Biochemist: This site on the heat shock protein HspQ mixes aromatic and aliphatic side chains with charged and polar ones. How does a nanobody cover the greasy parts while satisfying their polar neighbours?

The target sequence is MSGKSAKYTVGQLVHNTLLGYRGVVVDVDAHFRVGRAMNAPETRGGVSSCPWYHVLVDGSADLSYVSERNLEPDAEGGPIRHPDVDKYFERLNAGGYVPRRGQVN

The starting nanobody is QVQLQESGGGLVQAGGSLRLSCAASGNTSRIYYMGWYRQAPGKEREFVAGIIGGETHYADSVKGRFTISRDNAKNTVYLQMNSLKPEDTAVYYCAAGLDPLRISYWGQGTQVTVSS

Here is the predicted structure of the unmutated complex.
Amino acid sequence: MSGKSAKYTVGQLVHNTLLGYRGVVVDVDAHFRVGRAMNAPETRGGVSSCPWYHVLVDGSADLSYVSERNLEPDAEGGPIRHPDVDKYFERLNAGGYVPRRGQVN
Amino acid sequence: QVQLQESGGGLVQAGGSLRLSCAASGNTSRIYYMGWYRQAPGKEREFVAGIIGGETHYADSVKGRFTISRDNAKNTVYLQMNSLKPEDTAVYYCAAGLDPLRISYWGQGTQVTVSS
């Protein structure tokens, strides 16, 4: 696979190395997409075309947006304390959170 | 609290250049993302360019013409706008926060007008 393959998947526990928080991935964009309209942002090749992740931030109600370069797998483990976890996920197992099948809040 | 002050806007002919500046003051220790947004009359505010962790990002409509940069010592972000077009006419706003989805501060805006 080329360098455009996403390293992290929905339900994976991650640690943000820039801001210093834990979280769980809820969505993955192949490229940076901020301020998007309904028909939003175009993809472009190059260094800036790495994946970007929507992450529920542990200990908060925040949804963050972070590039792959600033993420690593979570070494701490354990549940994410976020009010929206149950909207996206059924349960936490050894491999991470299990996404709800086909449901969207 | 953080205050953002934009400067550098003005009137310029098509094909010209402008450089916008946005100085952040106050407690900037939690400012990791800074970006530029613009709003033309009757339109929604749209993303122009952003910088976080040394990574720069641009809307497709400005790639190759605009360059964002940041001077961390001055807590200032810049937008160099080259090859300006009439469709670049808008009020340009500086934004700052933890990341592109967690913007906490906005500037008052600076008008850019590109005449044909």

Structural biologist: Every structure here is a model, and every effect on binding is predicted from it, not measured. Numbering runs sequentially along each chain, with no antibody scheme. At the start, the binder's CDR1 rests Y32 on target L18 and L19, CDR2 reaches target F32, W52 and R69, and CDR3 lies along target D62 to Y65.

Biochemist: With the CDR2 mutation G53->E, would the binder be expected to hold on more firmly?

Structural biologist: Yes, more firmly. Glycine only grazes target L18, whereas glutamate hydrogen-bonds to target N70, and the pose shifts. A side chain that reaches this polar patch probably helps. The variant becomes the running best.

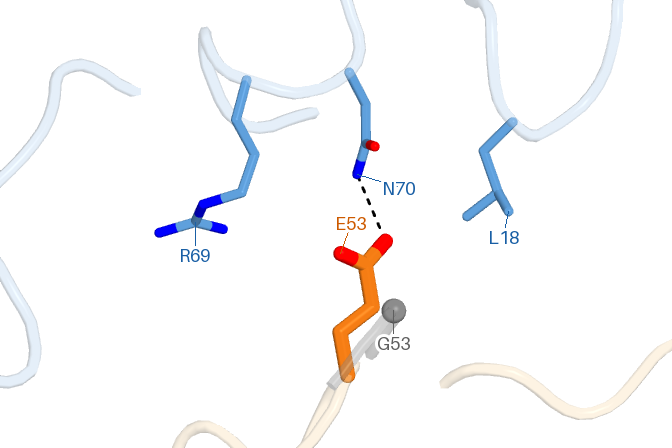
G53->E near target L18, R69 and N70, with the old residue gray, the new one orange and the target's residues blue. In every panel, a dashed line is a polar contact in that particular model; the text goes by what most predictions agree on, which may be fewer bonds.

Biochemist: How would you categorise I52->Y/R102->H, in CDR2 and CDR3?

Structural biologist: Strongly affinity-reducing, by prediction. Binder I52 packed against target W52, and R102 against target D62 and S64, but the variant has no reliable placement. Tyrosine may be too bulky, or the shorter, mostly neutral histidine may suit acidic D62 poorly. Their effects can't be separated.

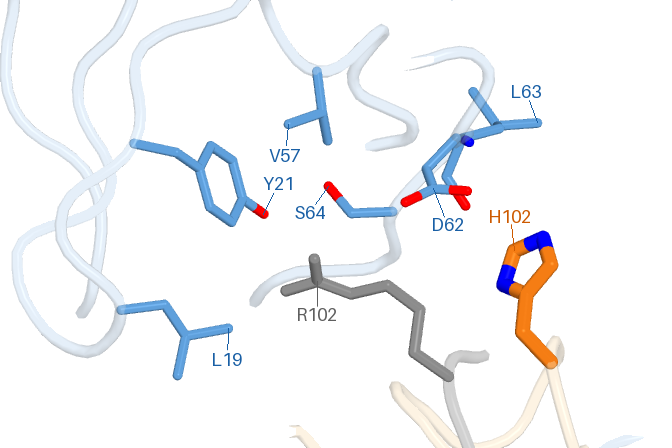
R102->H with target Y21, D62, L63 and S64.

Biochemist: Is predicted binding better after H57->D in CDR2, or not?

Structural biologist: Far better. Histidine lay against target F32. Aspartate keeps that contact, adds target R33 and hydrogen-bonds to the backbone of target V34. The pose shifts, bringing binder Y33, I52 and E55 onto F32 too. I infer that a small hydrogen-bond acceptor lets the binder settle around that ring. This joins E53 in the running best.

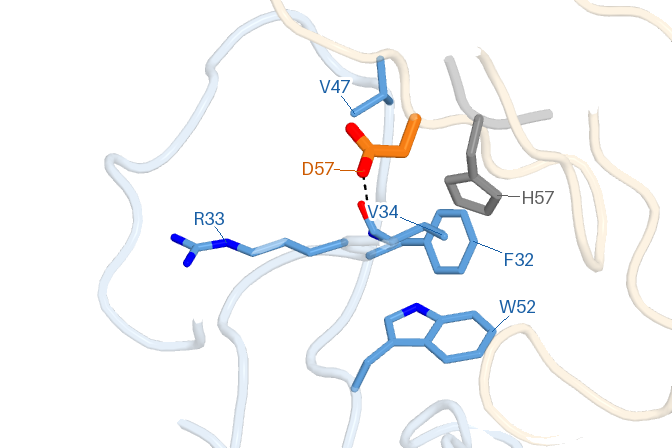
H57->D with target F32, R33 and V34.

Biochemist: Would D57->M/P100->W give a firmer modelled grip?

Structural biologist: No, a far weaker one, with no dependable pose. Methionine can't reproduce aspartate's bond to the target backbone, and tryptophan is much larger than the CDR3 proline that nestled against target F32, V34 and Y65. Either could be responsible.

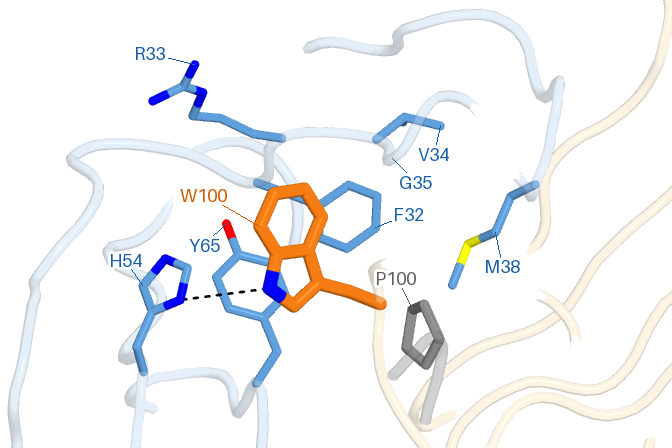
P100->W with target F32, V34 and Y65.

Biochemist: Where does P100->F, on its own, fall in the predictions?

Structural biologist: It is affinity-reducing. Phenylalanine leaves the proline's partners for target Y21, V57 and D62, and the binder moves. Binder Y32 gains a bond to the backbone of target Y65 but leaves L18 and L19, while Y33 comes off target F32. Framework F47 picks up target A40 and T43. The proline's niche seems too tight for a large aromatic.

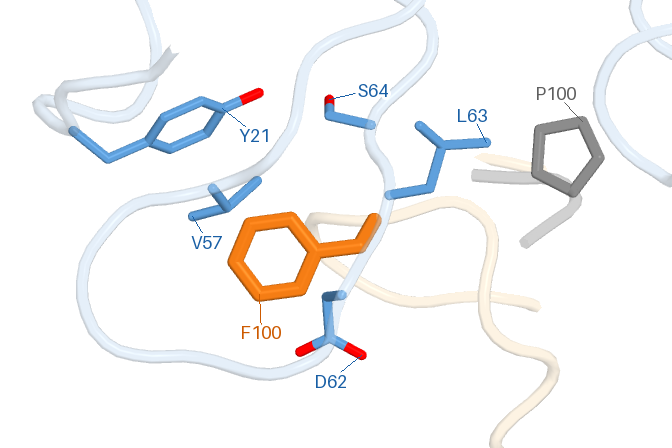
P100->F with target Y21, V57 and D62, the old binder laid onto the new pose.

Biochemist: Does Y33->V in CDR1 improve computed binding?

Structural biologist: It doesn't; binding is far worse. The tyrosine packed on target F32, and with valine the model finds no convincing arrangement. A short, branched side chain probably can't replace the ring's reach and broad surface.

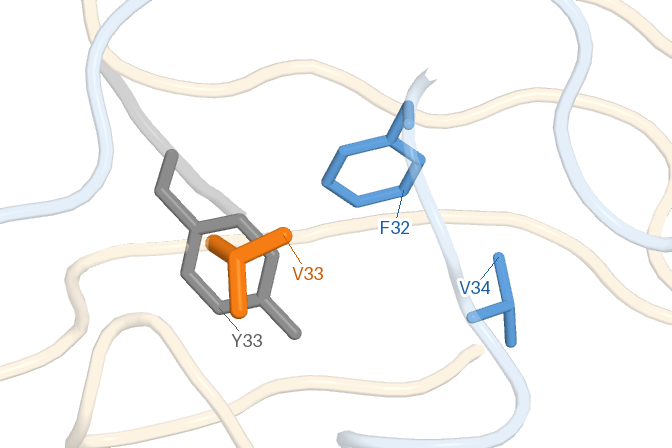
Y33->V with target F32 and V34.

Biochemist: Given Y33->M/E53->Y, would the binder be predicted to hold more tightly?

Structural biologist: No, much less tightly, and its position becomes uncertain. In the running best, E53 hydrogen-bonds to target S67 and N70 and forms a salt bridge with R69. Tyrosine removes that charge, while methionine removes the ring against target F32. Both are plausible costs.

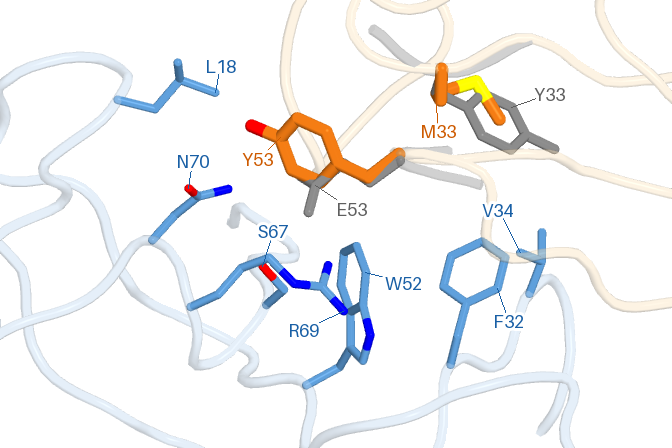
Y33->M/E53->Y with target F32, S67, R69 and N70, the variant laid onto the earlier design's pose.

Biochemist: What is the predicted category for I52->M/E55->D, both in CDR2?

Structural biologist: Affinity-enhancing. Methionine touches target F32 and W52, as isoleucine did. Aspartate retains glutamate's packing on those rings, its hydrogen bond to W52 and its salt bridge with R69, and adds packing and a hydrogen bond at target S48. This variant alone can't assign the credit. Both mutations enter the running best.

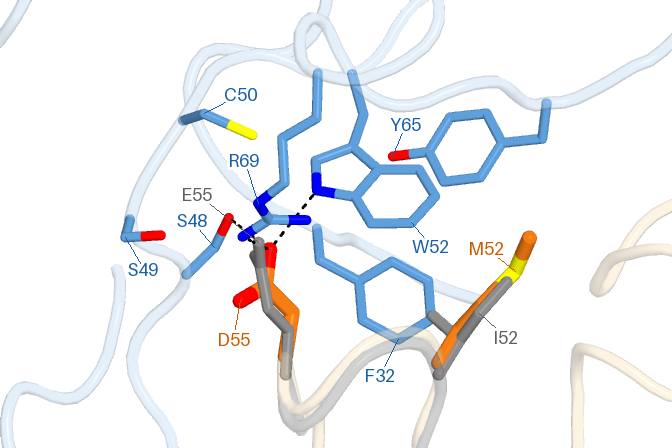
I52->M/E55->D with target F32, S48, W52 and R69.

Biochemist: Is modelled binding better after the reversal D55->E?

Structural biologist: Not better; about the same. Glutamate trades target S48 for a contact with S49 and keeps F32, W52 and R69. The S48 bond therefore looks dispensable, which points to binder M52 for the previous gain. Perhaps its flexible chain fits the rings better, though its unchanged partners don't show why. The running best keeps D55.

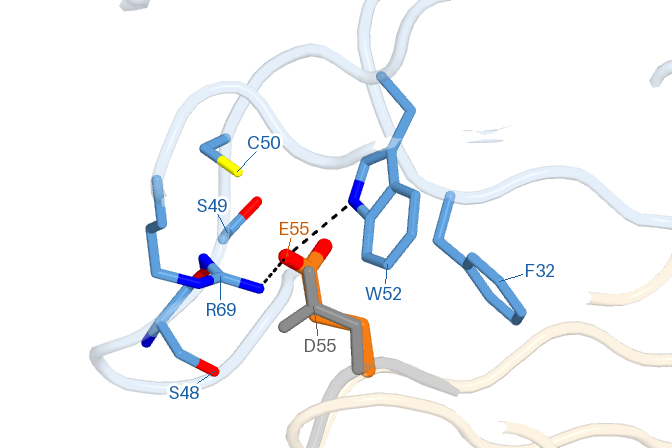
D55->E with target S48, S49, W52 and R69.

Biochemist: Would G50->S/D57->F in CDR2 be expected to strengthen the hold?

Structural biologist: No, it weakens it greatly. Serine, like glycine, only brushes target F32. Phenylalanine lies against target F32, S48 and W52, giving up R33 and the V34 backbone bond. In the shifted pose, binder Y33 and M52 leave F32, and E53 exchanges target W52 for L18. Losing the aspartate's anchor could explain this, but serine may contribute.

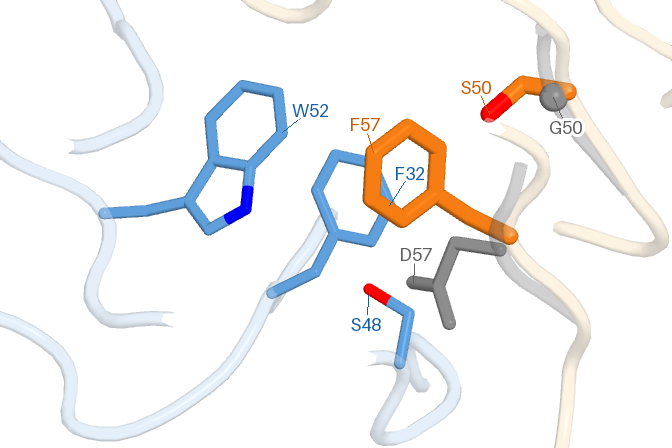
G50->S/D57->F with target F32, S48 and W52, the old binder laid onto the new pose.

Biochemist: How do the predictions class L101->P in CDR3?

Structural biologist: As sharply affinity-reducing. Leucine covered target L63 and Y65, while proline meets M38 and N39 in an altered pose. Binder Y33 and D57 gain packing on target V34, and F47 on T43, without making up the loss. Proline probably sacrifices hydrophobic reach and constrains the loop.

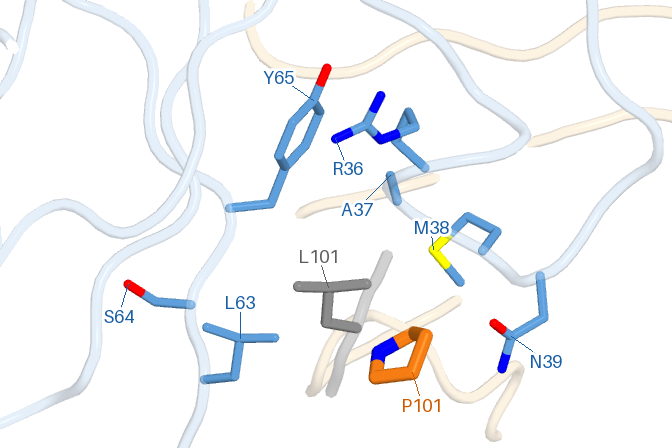
L101->P with target M38, N39, L63 and Y65.

Biochemist: Is binding predicted to be better with G50->D?

Structural biologist: No, far worse, and no trustworthy pose emerges. Glycine's faint contact with target F32 explains little by itself. I suspect there is scant room there for a side chain, especially a charged one, which would also fit the poor variant containing S50.

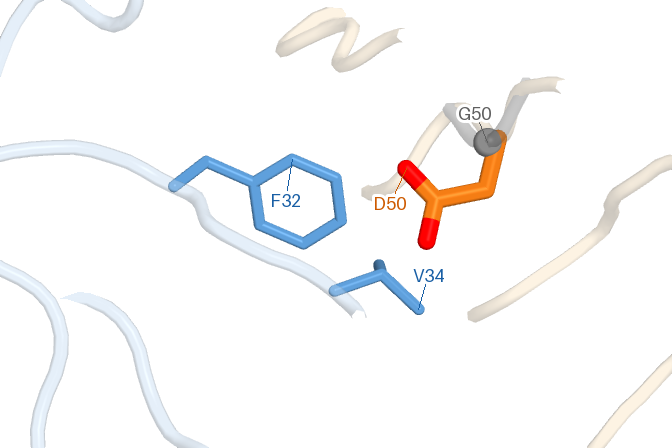
G50->D with target F32 and V34, the variant laid onto the earlier design's pose.

Biochemist: Would Y58->N in CDR2 make the computed hold firmer?

Structural biologist: No, it is about as firm as before. Tyrosine has no consistent target contact, and asparagine just skims target G45. The position appears peripheral, and Y58 stays.

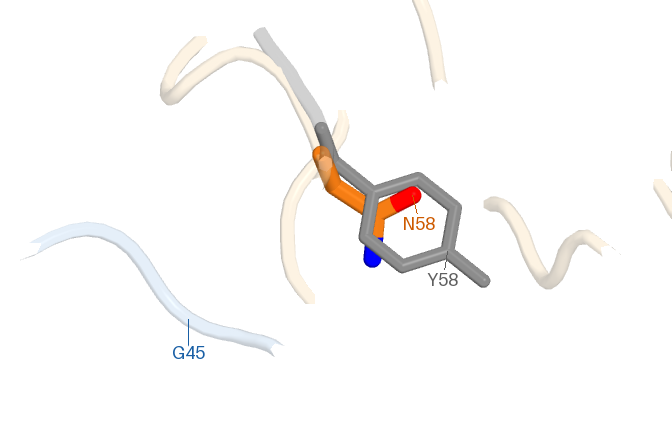
Y58->N with target G45.

Biochemist: Which predicted category fits D99->A in CDR3?

Structural biologist: Affinity-reducing, by a wide margin. Aspartate sat against target S64 and Y65 and hydrogen-bonded to the Y65 backbone. With alanine, the binder has no well-defined placement. The carboxylate likely helps fasten CDR3 to this strand, which a methyl group can't do.

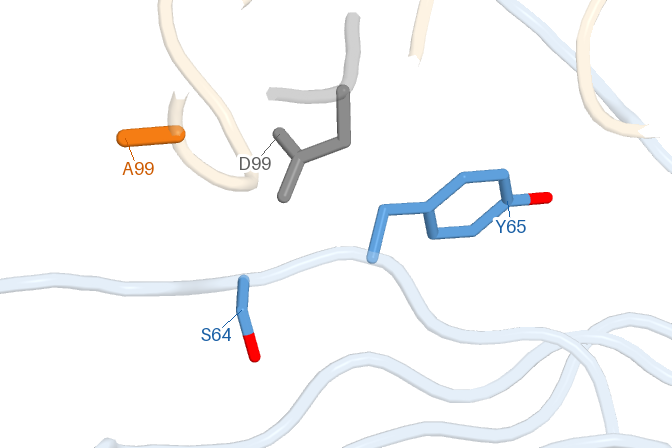
D99->A with target S64 and Y65, the variant laid onto the earlier design's pose.

Biochemist: Does the model give better binding after E53->W?

Structural biologist: No, much worse. Tryptophan keeps contact with target W52 and adds L18, but forfeits the bonds to S67 and N70 and the salt bridge with R69. Binder D55 also loses target S48. Greasy surface seems a poor substitute for those polar interactions, consistent with the variant containing Y53.

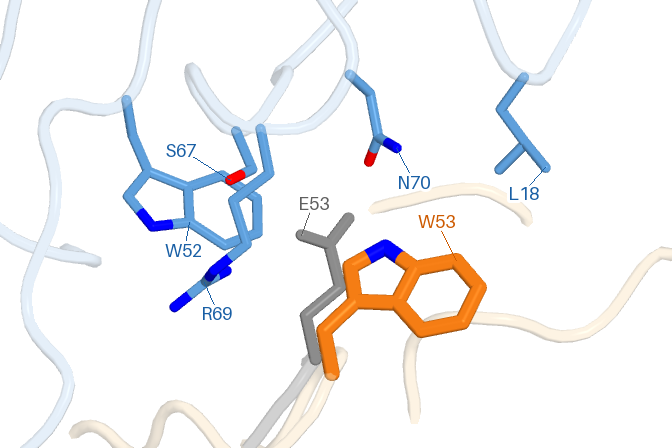
E53->W with target L18, W52, S67, R69 and N70.

Biochemist: With Y33->M/L101->E, would the predicted grip be firmer?

Structural biologist: No, far looser, with no credible pose. The ring on target F32 goes again, and a charge replaces the leucine on target L63 and Y65. Both changes look unsuitable, but neither is tested alone.

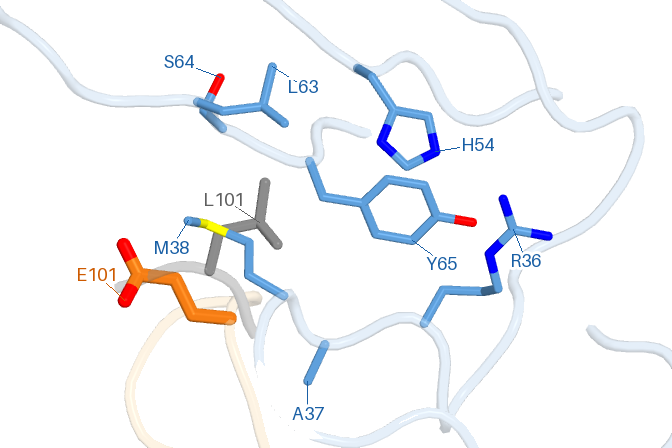
L101->E with target L63, S64 and Y65.

Biochemist: Which design comes out best overall?

Structural biologist: The one carrying I52->M/G53->E/E55->D/H57->D. It is predicted to bind far better than the start, with a confidently modelled interface.

Its sequence is QVQLQESGGGLVQAGGSLRLSCAASGNTSRIYYMGWYRQAPGKEREFVAGIMEGDTDYADSVKGRFTISRDNAKNTVYLQMNSLKPEDTAVYYCAAGLDPLRISYWGQGTQVTVSS

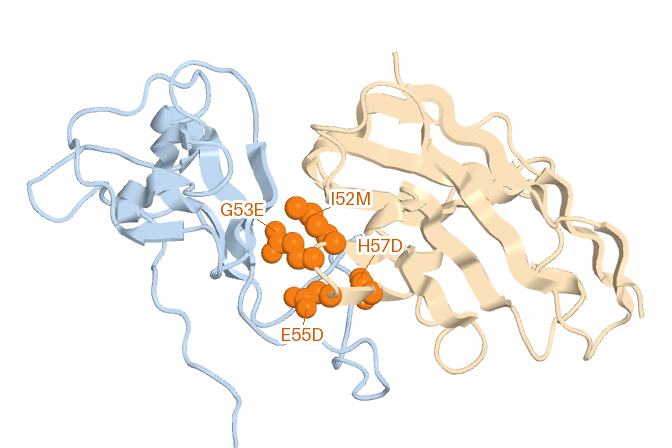
The whole final complex, with the target pale blue, the binder pale orange and the side chains that differ from the start as orange spheres.

Biochemist: So what does this target want from a binder?

Structural biologist: The predictions favor close hydrophobic packing bordered by acidic side chains. Around target F32, they favor the binder's aromatic Y33, flexible M52 and compact P100, with glycine kept at 50. Binder L101 covers target L63 and Y65, and Y32 covers L18 and L19.

For polar contacts, they favor binder E53 facing target S67, R69 and N70, and either acid at 55 beside target W52 and R69. Binder D57 and D99 bond to the target backbone at V34 and Y65. Binder R102 pairs with target D62, though its contribution is never isolated, and position 58 appears tolerant.

The predictions argue against large aromatics at binder positions 53 and 100, valine at 33, aspartate at 50, alanine at 99 and proline at 101. Bulky hydrophobes at 57 also look unfavorable, though they appear only alongside other mutations.